# Designing a minibinder against RlpA

The target is the probable endolytic peptidoglycan transglycosylase RlpA from Candidatus Cloacimonadota.

Target sequence: MDSQHNSEPPERMVASYYGGRFHGRKTASGERFDKNALTCAHRSLPFDTILIVTNPKNGKSVTVRVNDRGPFTRGRDVDLSYAAAKEIDMLRAGVIPVDVVVVEPLTEMPSEITLEDTASDSSITIR

Starting binder: QTEFEKKLKKFLRMIKKNPKNYAKSAEFLAKNGLDIDELLKNAKTEEDKELIRKFAKERDPAYFQ

Modelled complex:
Amino acid sequence: MDSQHNSEPPERMVASYYGGRFHGRKTASGERFDKNALTCAHRSLPFDTILIVTNPKNGKSVTVRVNDRGPFTRGRDVDLSYAAAKEIDMLRAGVIPVDVVVVEPLTEMPSEITLEDTASDSSITIR
Amino acid sequence: QTEFEKKLKKFLRMIKKNPKNYAKSAEFLAKNGLDIDELLKNAKTEEDKELIRKFAKERDPAYFQ
Repeated sequence: MDSQHNSEPPERMVASYYGGRFHGRKTASGERFDKNALTCAHRSLPFDTILIVTNPKNGKSVTVRVNDRGPFTRGRDVDLSYAAAKEIDMLRAGVIPVDVVVVEPLTEMPSEITLEDTASDSSITIR
Repeated sequence: QTEFEKKLKKFLRMIKKNPKNYAKSAEFLAKNGLDIDELLKNAKTEEDKELIRKFAKERDPAYFQ
């Protein structure tokens, strides 16, 4: 009965991805869509939520950050950036089922340690 | 007449007026809890339905594949 993981079990979702013509357009978060960044859209998850998205057919995973709203189509749950969709080999299929883990904030780590996303590489250690 | 029909009409005006302003249209849909399938079901003309489909398709090239 060892539940050492802070993340929830995977949830099956239906994923699609942004077309490249949206590159440079403003997302709902105010960020501009960058087709090469590992981001996604979700209808309700807070911006900056981290998701691990796995293609069950090939076992490939990609980690994305929520920075937009959508999809607004029944039967679709998440829209991946082009780069994210490419990493899990879904470009040709266009719409696939995926397994999604929402990465919960770390509650058991020291609060002084910043995650990998440290500012300007100056990290918790000086340069 | 209904709150939904008012929102549908406003959404149609938004995408007709500025079809490239995705961020505002996306924010409107999210803020109002609107779903493309519900909009399509309730749009009165095929012309309006096609506008809604184009909006959905431009974001996601596989949407209607």

All structures and effects on binding described here are computed, not measured.

## p.Ala30Lys/p.Tyr63Trp

How do these binder mutations compare with the reference, the best design so far, which is initially the starting sequence?

Result: The candidate is predicted to bind worse. In the reference, Ala30 in helix 2 rests against target Arg69 and Phe72, and loop residue Tyr63 meets target Thr73. The candidate cannot be placed reliably. Lysine may crowd or repel Arg69, though tryptophan's bulk could also be responsible.

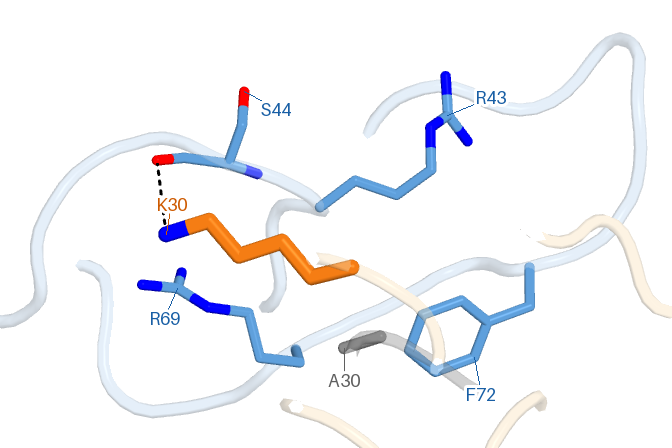
p.Ala30Lys near target Arg43, Arg69 and Phe72, with the old side chain gray, the new one orange and target residues blue. Only one of the repeated predictions is pictured each time, with dashes for its possible hydrogen bonds; the text goes by what most predictions agree on, which may be fewer bonds.

## p.Ala26Pro/p.Asp60Asn

What follows from proline in helix 2 and a neutral amide in the C-terminal loop?

Result: Predicted binding is essentially unchanged, so the reference stays. Pro26 touches target Phe72 as alanine did. Asn60 gives up a hydrogen bond to target Ser16 and a salt bridge to target Arg76, but removes a negative charge near target Asp79. These effects may offset each other.

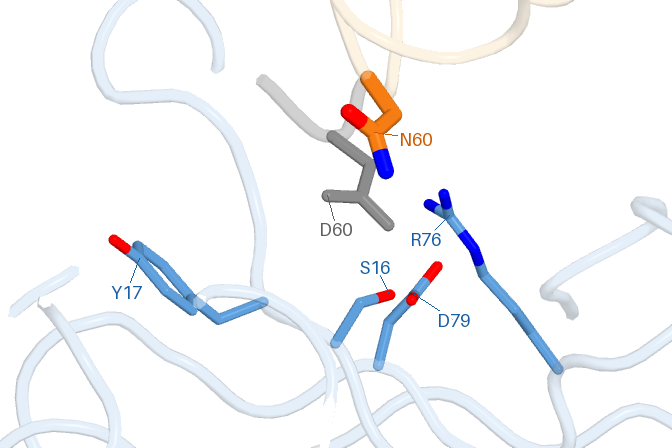
p.Asp60Asn beside target Ser16, Arg76 and Asp79.

## p.Pro19Glu/p.Arg59Tyr

How does the binder fare with glutamate in an early loop and tyrosine in helix 4?

Result: It is a far better predicted binder and becomes the reference. Arg59 formed salt bridges with target Asp68 and Asp79. Tyr59 instead hydrogen-bonds to target Asp68 and the Ala28 backbone while lying against Asp68 and Phe72, a site that seems to suit a ring with a polar tip. Binder Asp60 also trades target Arg76 for Phe72. Position 19 has no lasting contact either way, so tyrosine is the likelier cause, though it is not tested alone.

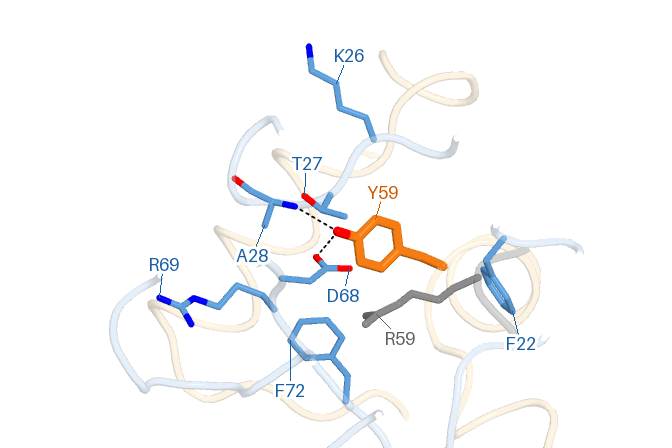
p.Arg59Tyr among target Ala28, Asp68 and Phe72, with the old binder overlaid on the new pose.

## p.Asp37Trp/p.Phe55Val

What happens when a side chain grows in helix 3 and another shrinks in helix 4?

Result: The pair is computed to be highly unfavorable and is dropped. Asp37 only grazed target Arg74, and Phe55 had no persistent target contact, yet no dependable pose emerges. These contacts do not explain the loss, which might involve the binder's own packing.

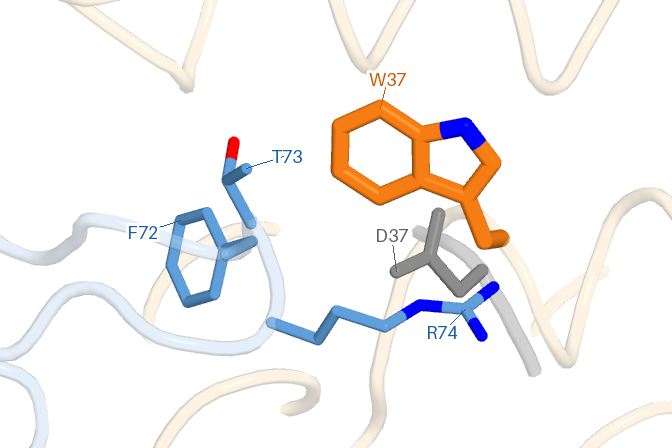
p.Asp37Trp near target Phe72, Thr73 and Arg74.

## p.Phe55Tyr/p.Glu58Gln

How do two conservative mutations in helix 4 compare with the reference?

Result: They score below it. Tyr55, like phenylalanine, makes no stable target contact, while Gln58 adds a backbone hydrogen bond to target Arg25. However, binder Tyr59 loses its hydrogen bonds to target Ala28 and Asp68 and its contact with Phe72, which probably outweighs the gain.

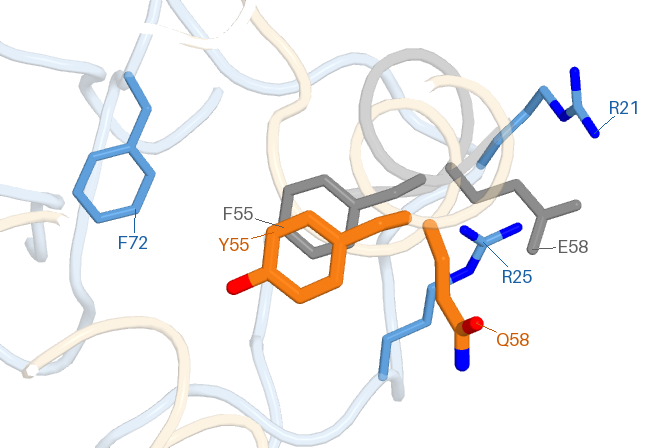
p.Glu58Gln and p.Phe55Tyr with target Arg21, Arg25 and Phe72.

## p.Lys10Glu/p.Ala62Asp

What is the effect of acidic residues in helix 1 and the C-terminal loop?

Result: They are predicted to diminish binding. Position 10 stays out of the interface. Ala62 lay against target Arg76, whereas Asp62 hydrogen-bonds to target Ser16 but sits near target Asp79, where repulsion is plausible. Binder Asp60 also stops packing against target Phe72.

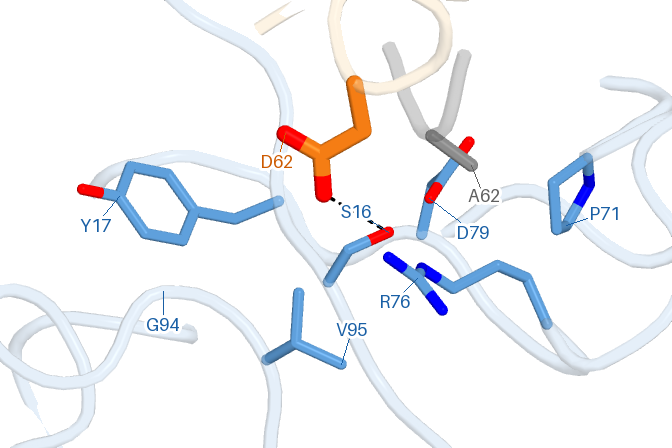
p.Ala62Asp among target Ser16, Arg76 and Asp79.

## p.Leu29Phe/p.Pro61Tyr

How do aromatic rings in helix 2 and the C-terminal loop fare?

Result: The candidate is predicted to bind much worse. Leu29 contacted target Phe72, and Pro61 nestled against target Tyr18, Phe22 and Asp79. The new complex is too uncertain to read. Either ring may be too large, and removing proline may loosen the loop.

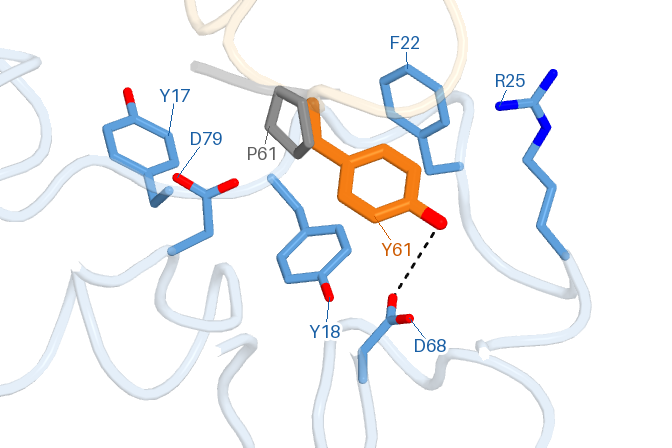
p.Pro61Tyr near target Tyr18, Phe22 and Asp79.

## p.Asn21Leu/p.Asp35Glu

What comes of these mutations in the loops flanking helix 2?

Result: The combination is computed to be unfavorable. Leu21 loses asparagine's faint contact with target Lys26. Asp35 formed a salt bridge with target Arg43, while the longer Glu35 lies along target Arg74 and hydrogen-bonds to its backbone. Keeping the charge does not keep the partner, and losing Arg43 may be the cost.

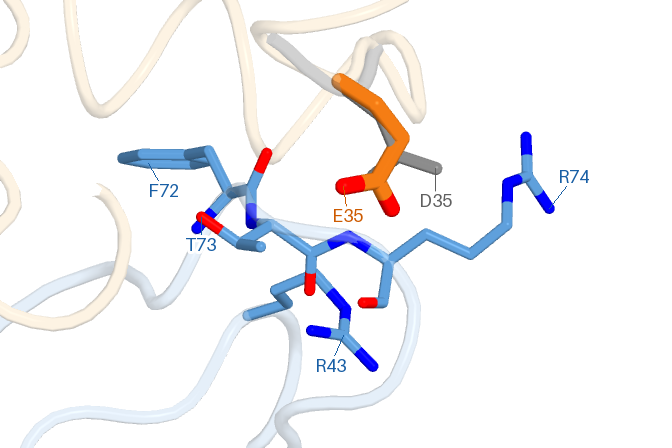
p.Asp35Glu with target Arg43, Phe72 and Arg74.

## p.Ala26Trp/p.Glu27Tyr

How do neighboring aromatic residues in helix 2 affect the design?

Result: It scores far below the reference. Ala26 sat against target Phe72 and Glu27 against target Ala28, but the candidate has no trustworthy placement. The helix may lie too close to the target to fit these rings.

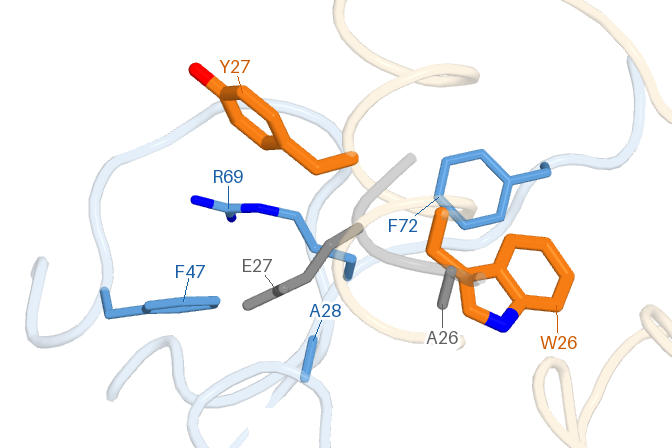
p.Ala26Trp and p.Glu27Tyr near target Ala28, Arg69 and Phe72.

## p.Ala23Leu/p.Glu58Arg

What do a larger hydrophobic residue in helix 2 and a charge reversal in helix 4 do?

Result: They make a poorer predicted binder. Ala23 skimmed target Lys26, Thr27 and Ala28, while Leu23 reaches target Phe47. Position 58 remains marginal. Binder Tyr59 again loses both hydrogen bonds and its contact with target Phe72, suggesting that the new contact does not make up for them.

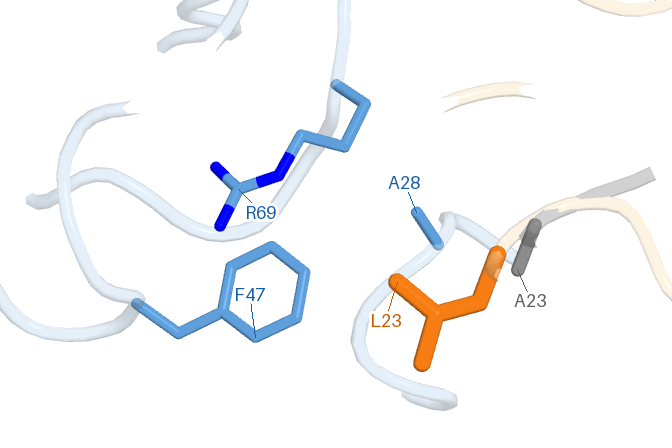
p.Ala23Leu near target Ala28, Phe47 and Arg69, with the old binder overlaid on the new pose.

## p.Tyr59His/p.Phe64Tyr

How does exchanging rings in helix 4 and the C-terminal loop turn out?

Result: The candidate is predicted to bind worse. His59 merely brushes target Phe22, giving up tyrosine's contacts with target Ala28, Asp68 and Phe72. Histidine is probably too short to span that site. Tyr64 loses only a faint contact with target Arg21.

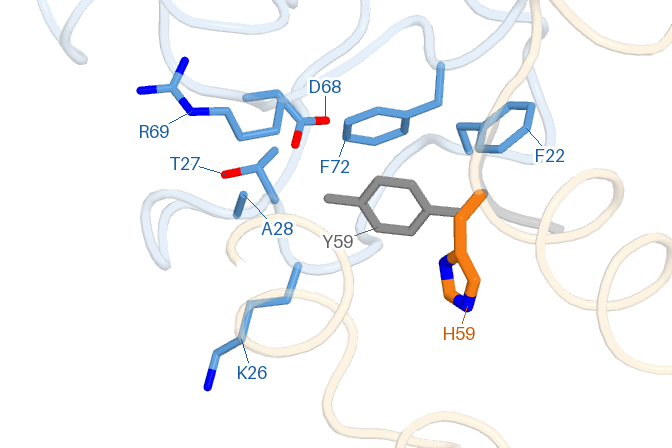
p.Tyr59His among target Phe22, Ala28, Asp68 and Phe72.

## p.Lys57Glu/p.Ala62Asp

What happens when Asp62 is paired with a charge reversal in helix 4?

Result: The pair is predicted to diminish binding sharply. Glu57 keeps lysine's backbone hydrogen bond to target Arg21. Asp62 bonds to target Ser16 and now forms a salt bridge with target Arg76, but remains near target Asp79. Both Asp62 candidates fall short, consistent with repulsion, although the contacts do not explain this larger drop.

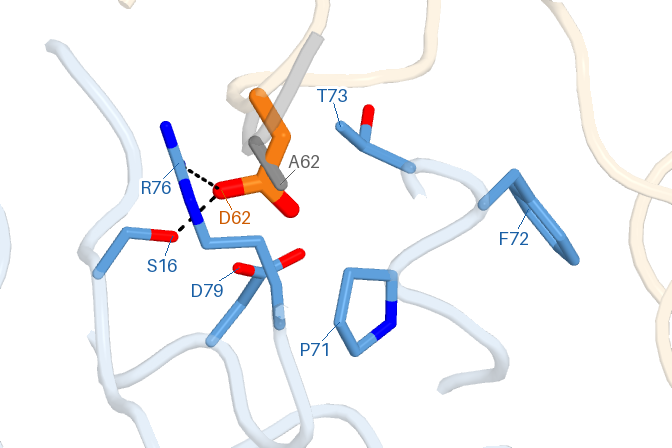
p.Ala62Asp beside target Ser16, Arg76 and Asp79.

## p.Asp60Leu/p.Tyr63Phe

How does a more hydrophobic C-terminal loop compare with the reference?

Result: It is a much poorer predicted binder. Asp60 lay against target Pro71 and Phe72, hydrogen-bonding to the Phe72 and Thr73 backbones and the Thr73 side chain. Leu60 keeps only nonpolar contact with Phe72. Position 63 loses its backbone bond to target Thr73, and binder Tyr59 loses both hydrogen bonds. This polar network seems to matter more than escaping the charge of target Asp79.

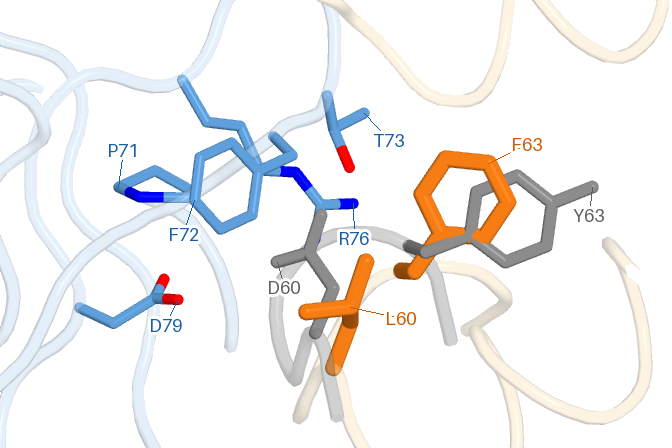
p.Asp60Leu and p.Tyr63Phe near target Pro71, Phe72 and Thr73.

## p.Leu34Trp/p.Asp60Leu

What if Leu60 comes with tryptophan in the loop after helix 2?

Result: This candidate scores below the reference, and its pose shifts. Trp34 only grazes target Phe72, losing leucine's backbone hydrogen bond to target Arg43, and binder Asp35 loses its salt bridge there. The hydrogen bonds from positions 59 and 60 vanish again, pointing to Leu60 as a shared liability.

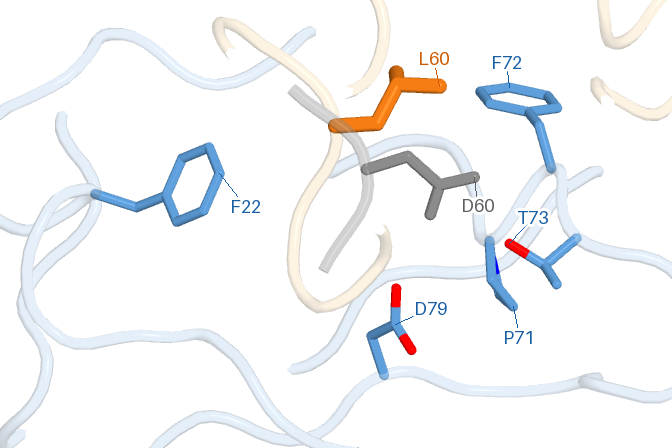
p.Asp60Leu with target Pro71, Phe72, Thr73 and Asp79.

## p.Ala26Ile/p.Lys57Arg

What follows from a branched residue in helix 2 and arginine in helix 4?

Result: The mutations are computed to be strongly unfavorable. Ala26 touched target Phe72 and the Lys57 backbone bonded to target Arg21, but no reliable complex is now predicted. Crowding by isoleucine is plausible, since compact proline was tolerated here and the tryptophan candidate also lost its pose.

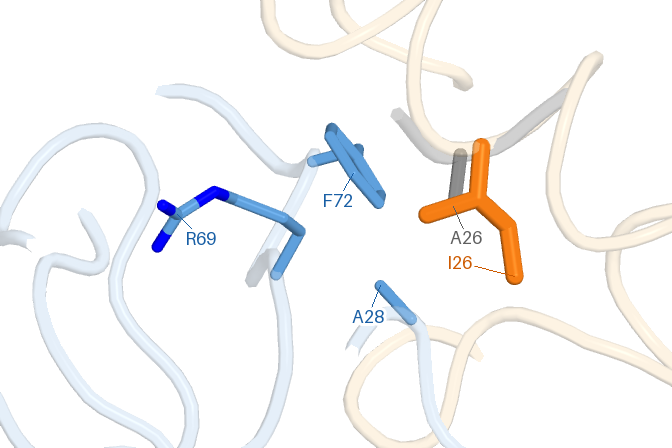
p.Ala26Ile near target Ala28, Arg69 and Phe72.

## p.Asp35Tyr/p.Lys57Arg

What if Arg57 comes with tyrosine in the loop after helix 2?

Result: The candidate is predicted to bind far better and becomes the reference. Tyr35 replaces aspartate's salt bridge to target Arg43 with a hydrogen bond and lies against target Arg43, Phe72, Thr73 and Arg74. Its flat ring plausibly suits this aromatic and arginine-rich surface. Binder Asp37 gains a salt bridge to target Arg74, and binder Phe55 reaches target Phe72. Arg57 simply retains the backbone bond to target Arg21, making Tyr35 the likelier contributor here and Ile26 the likelier problem before.

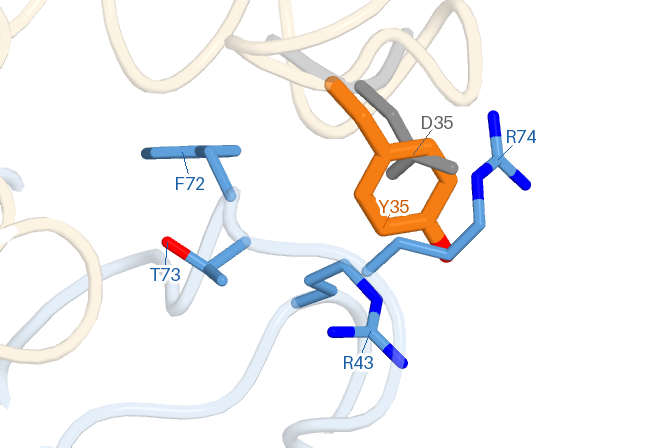
p.Asp35Tyr among target Arg43, Phe72, Thr73 and Arg74.

## p.Leu34Ile/p.Phe64Tyr

How do two conservative loop mutations fare?

Result: They are predicted to boost binding and join the reference. Ile34 has only glancing contact with target Phe72, as leucine did, and Tyr64 loses phenylalanine's faint touch on target Arg21. Binder Asn21 settles against target Lys26, but the contacts offer no clear explanation for the gain.

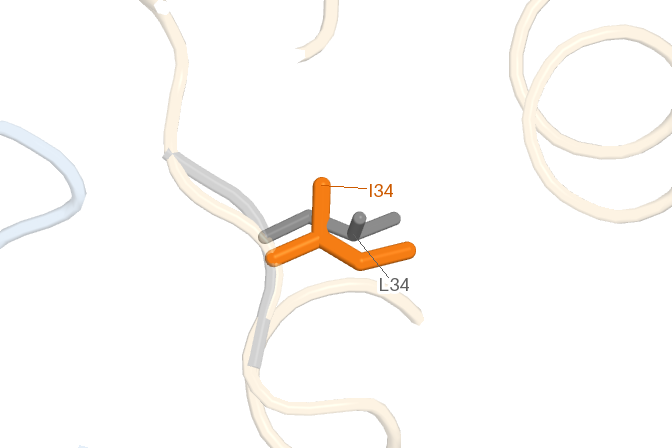
Close-up of p.Leu34Ile, with no target residue near enough to be drawn.

## p.Glu27Arg/p.Gln65Asn

What do a charge reversal in helix 2 and a shorter terminal side chain do?

Result: The candidate scores about level with the reference, which stays. Arg27 trades glutamate's salt bridge to target Arg69 for contact with target Ala28, including a hydrogen bond to its backbone, perhaps an even exchange. Asn65 preserves the backbone bond to target Arg76.

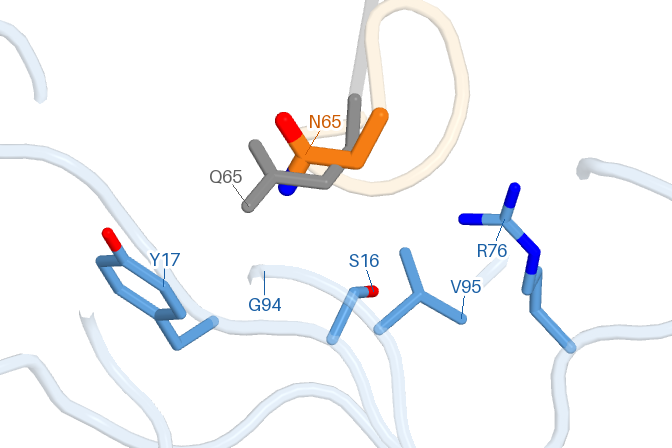
p.Gln65Asn near target Ser16, Arg76 and Gly94.

## The overall best design

The best design carries p.Pro19Glu/p.Leu34Ile/p.Asp35Tyr/p.Lys57Arg/p.Arg59Tyr/p.Phe64Tyr. It is predicted to bind far better than the starting binder, with a confidently modelled interface.

Final sequence: QTEFEKKLKKFLRMIKKNEKNYAKSAEFLAKNGIYIDELLKNAKTEEDKELIRKFAREYDPAYYQ

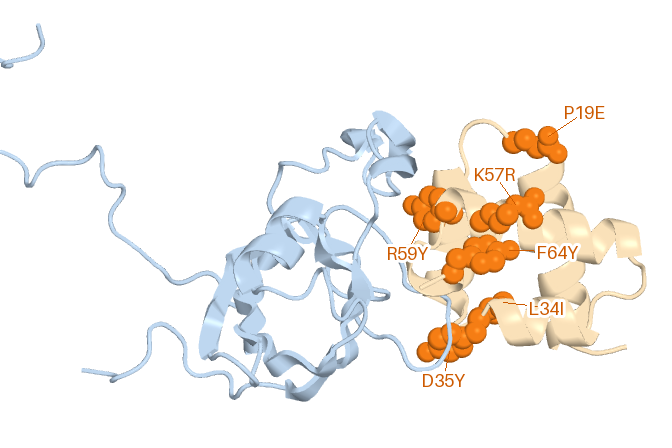
The final complex, with the target pale blue, the binder pale orange and side chains that differ from the start shown as orange spheres.

## What this target wants from a binder

The predictions favor surrounding target Phe72 with binder Ala26, Leu29, Ala30, Ile36 and Phe55, together with tyrosines at 35 and 59. Tyr35 covers the surface between target Arg43 and Arg74, while Tyr59 hydrogen-bonds to target Ala28 and Asp68. Each tyrosine replaces a salt-bridging residue in a large predicted gain, though always alongside another mutation.

In the C-terminal loop, they favor polar Asp60 against target Phe72 and Thr73, followed by compact Pro61 and small, neutral Ala62. Binder Asp37 and Glu38 complement target Arg74, whereas position 27 tolerates either charge.

Since the mutations come in pairs, the warnings are inferences. The predictions argue against added bulk at binder positions 26, 29, 30 and 61, histidine at 59, leucine at 60 and an acid at 62, near target Asp79. They also disfavor gaining new contacts at the expense of Tyr59's hydrogen bonds.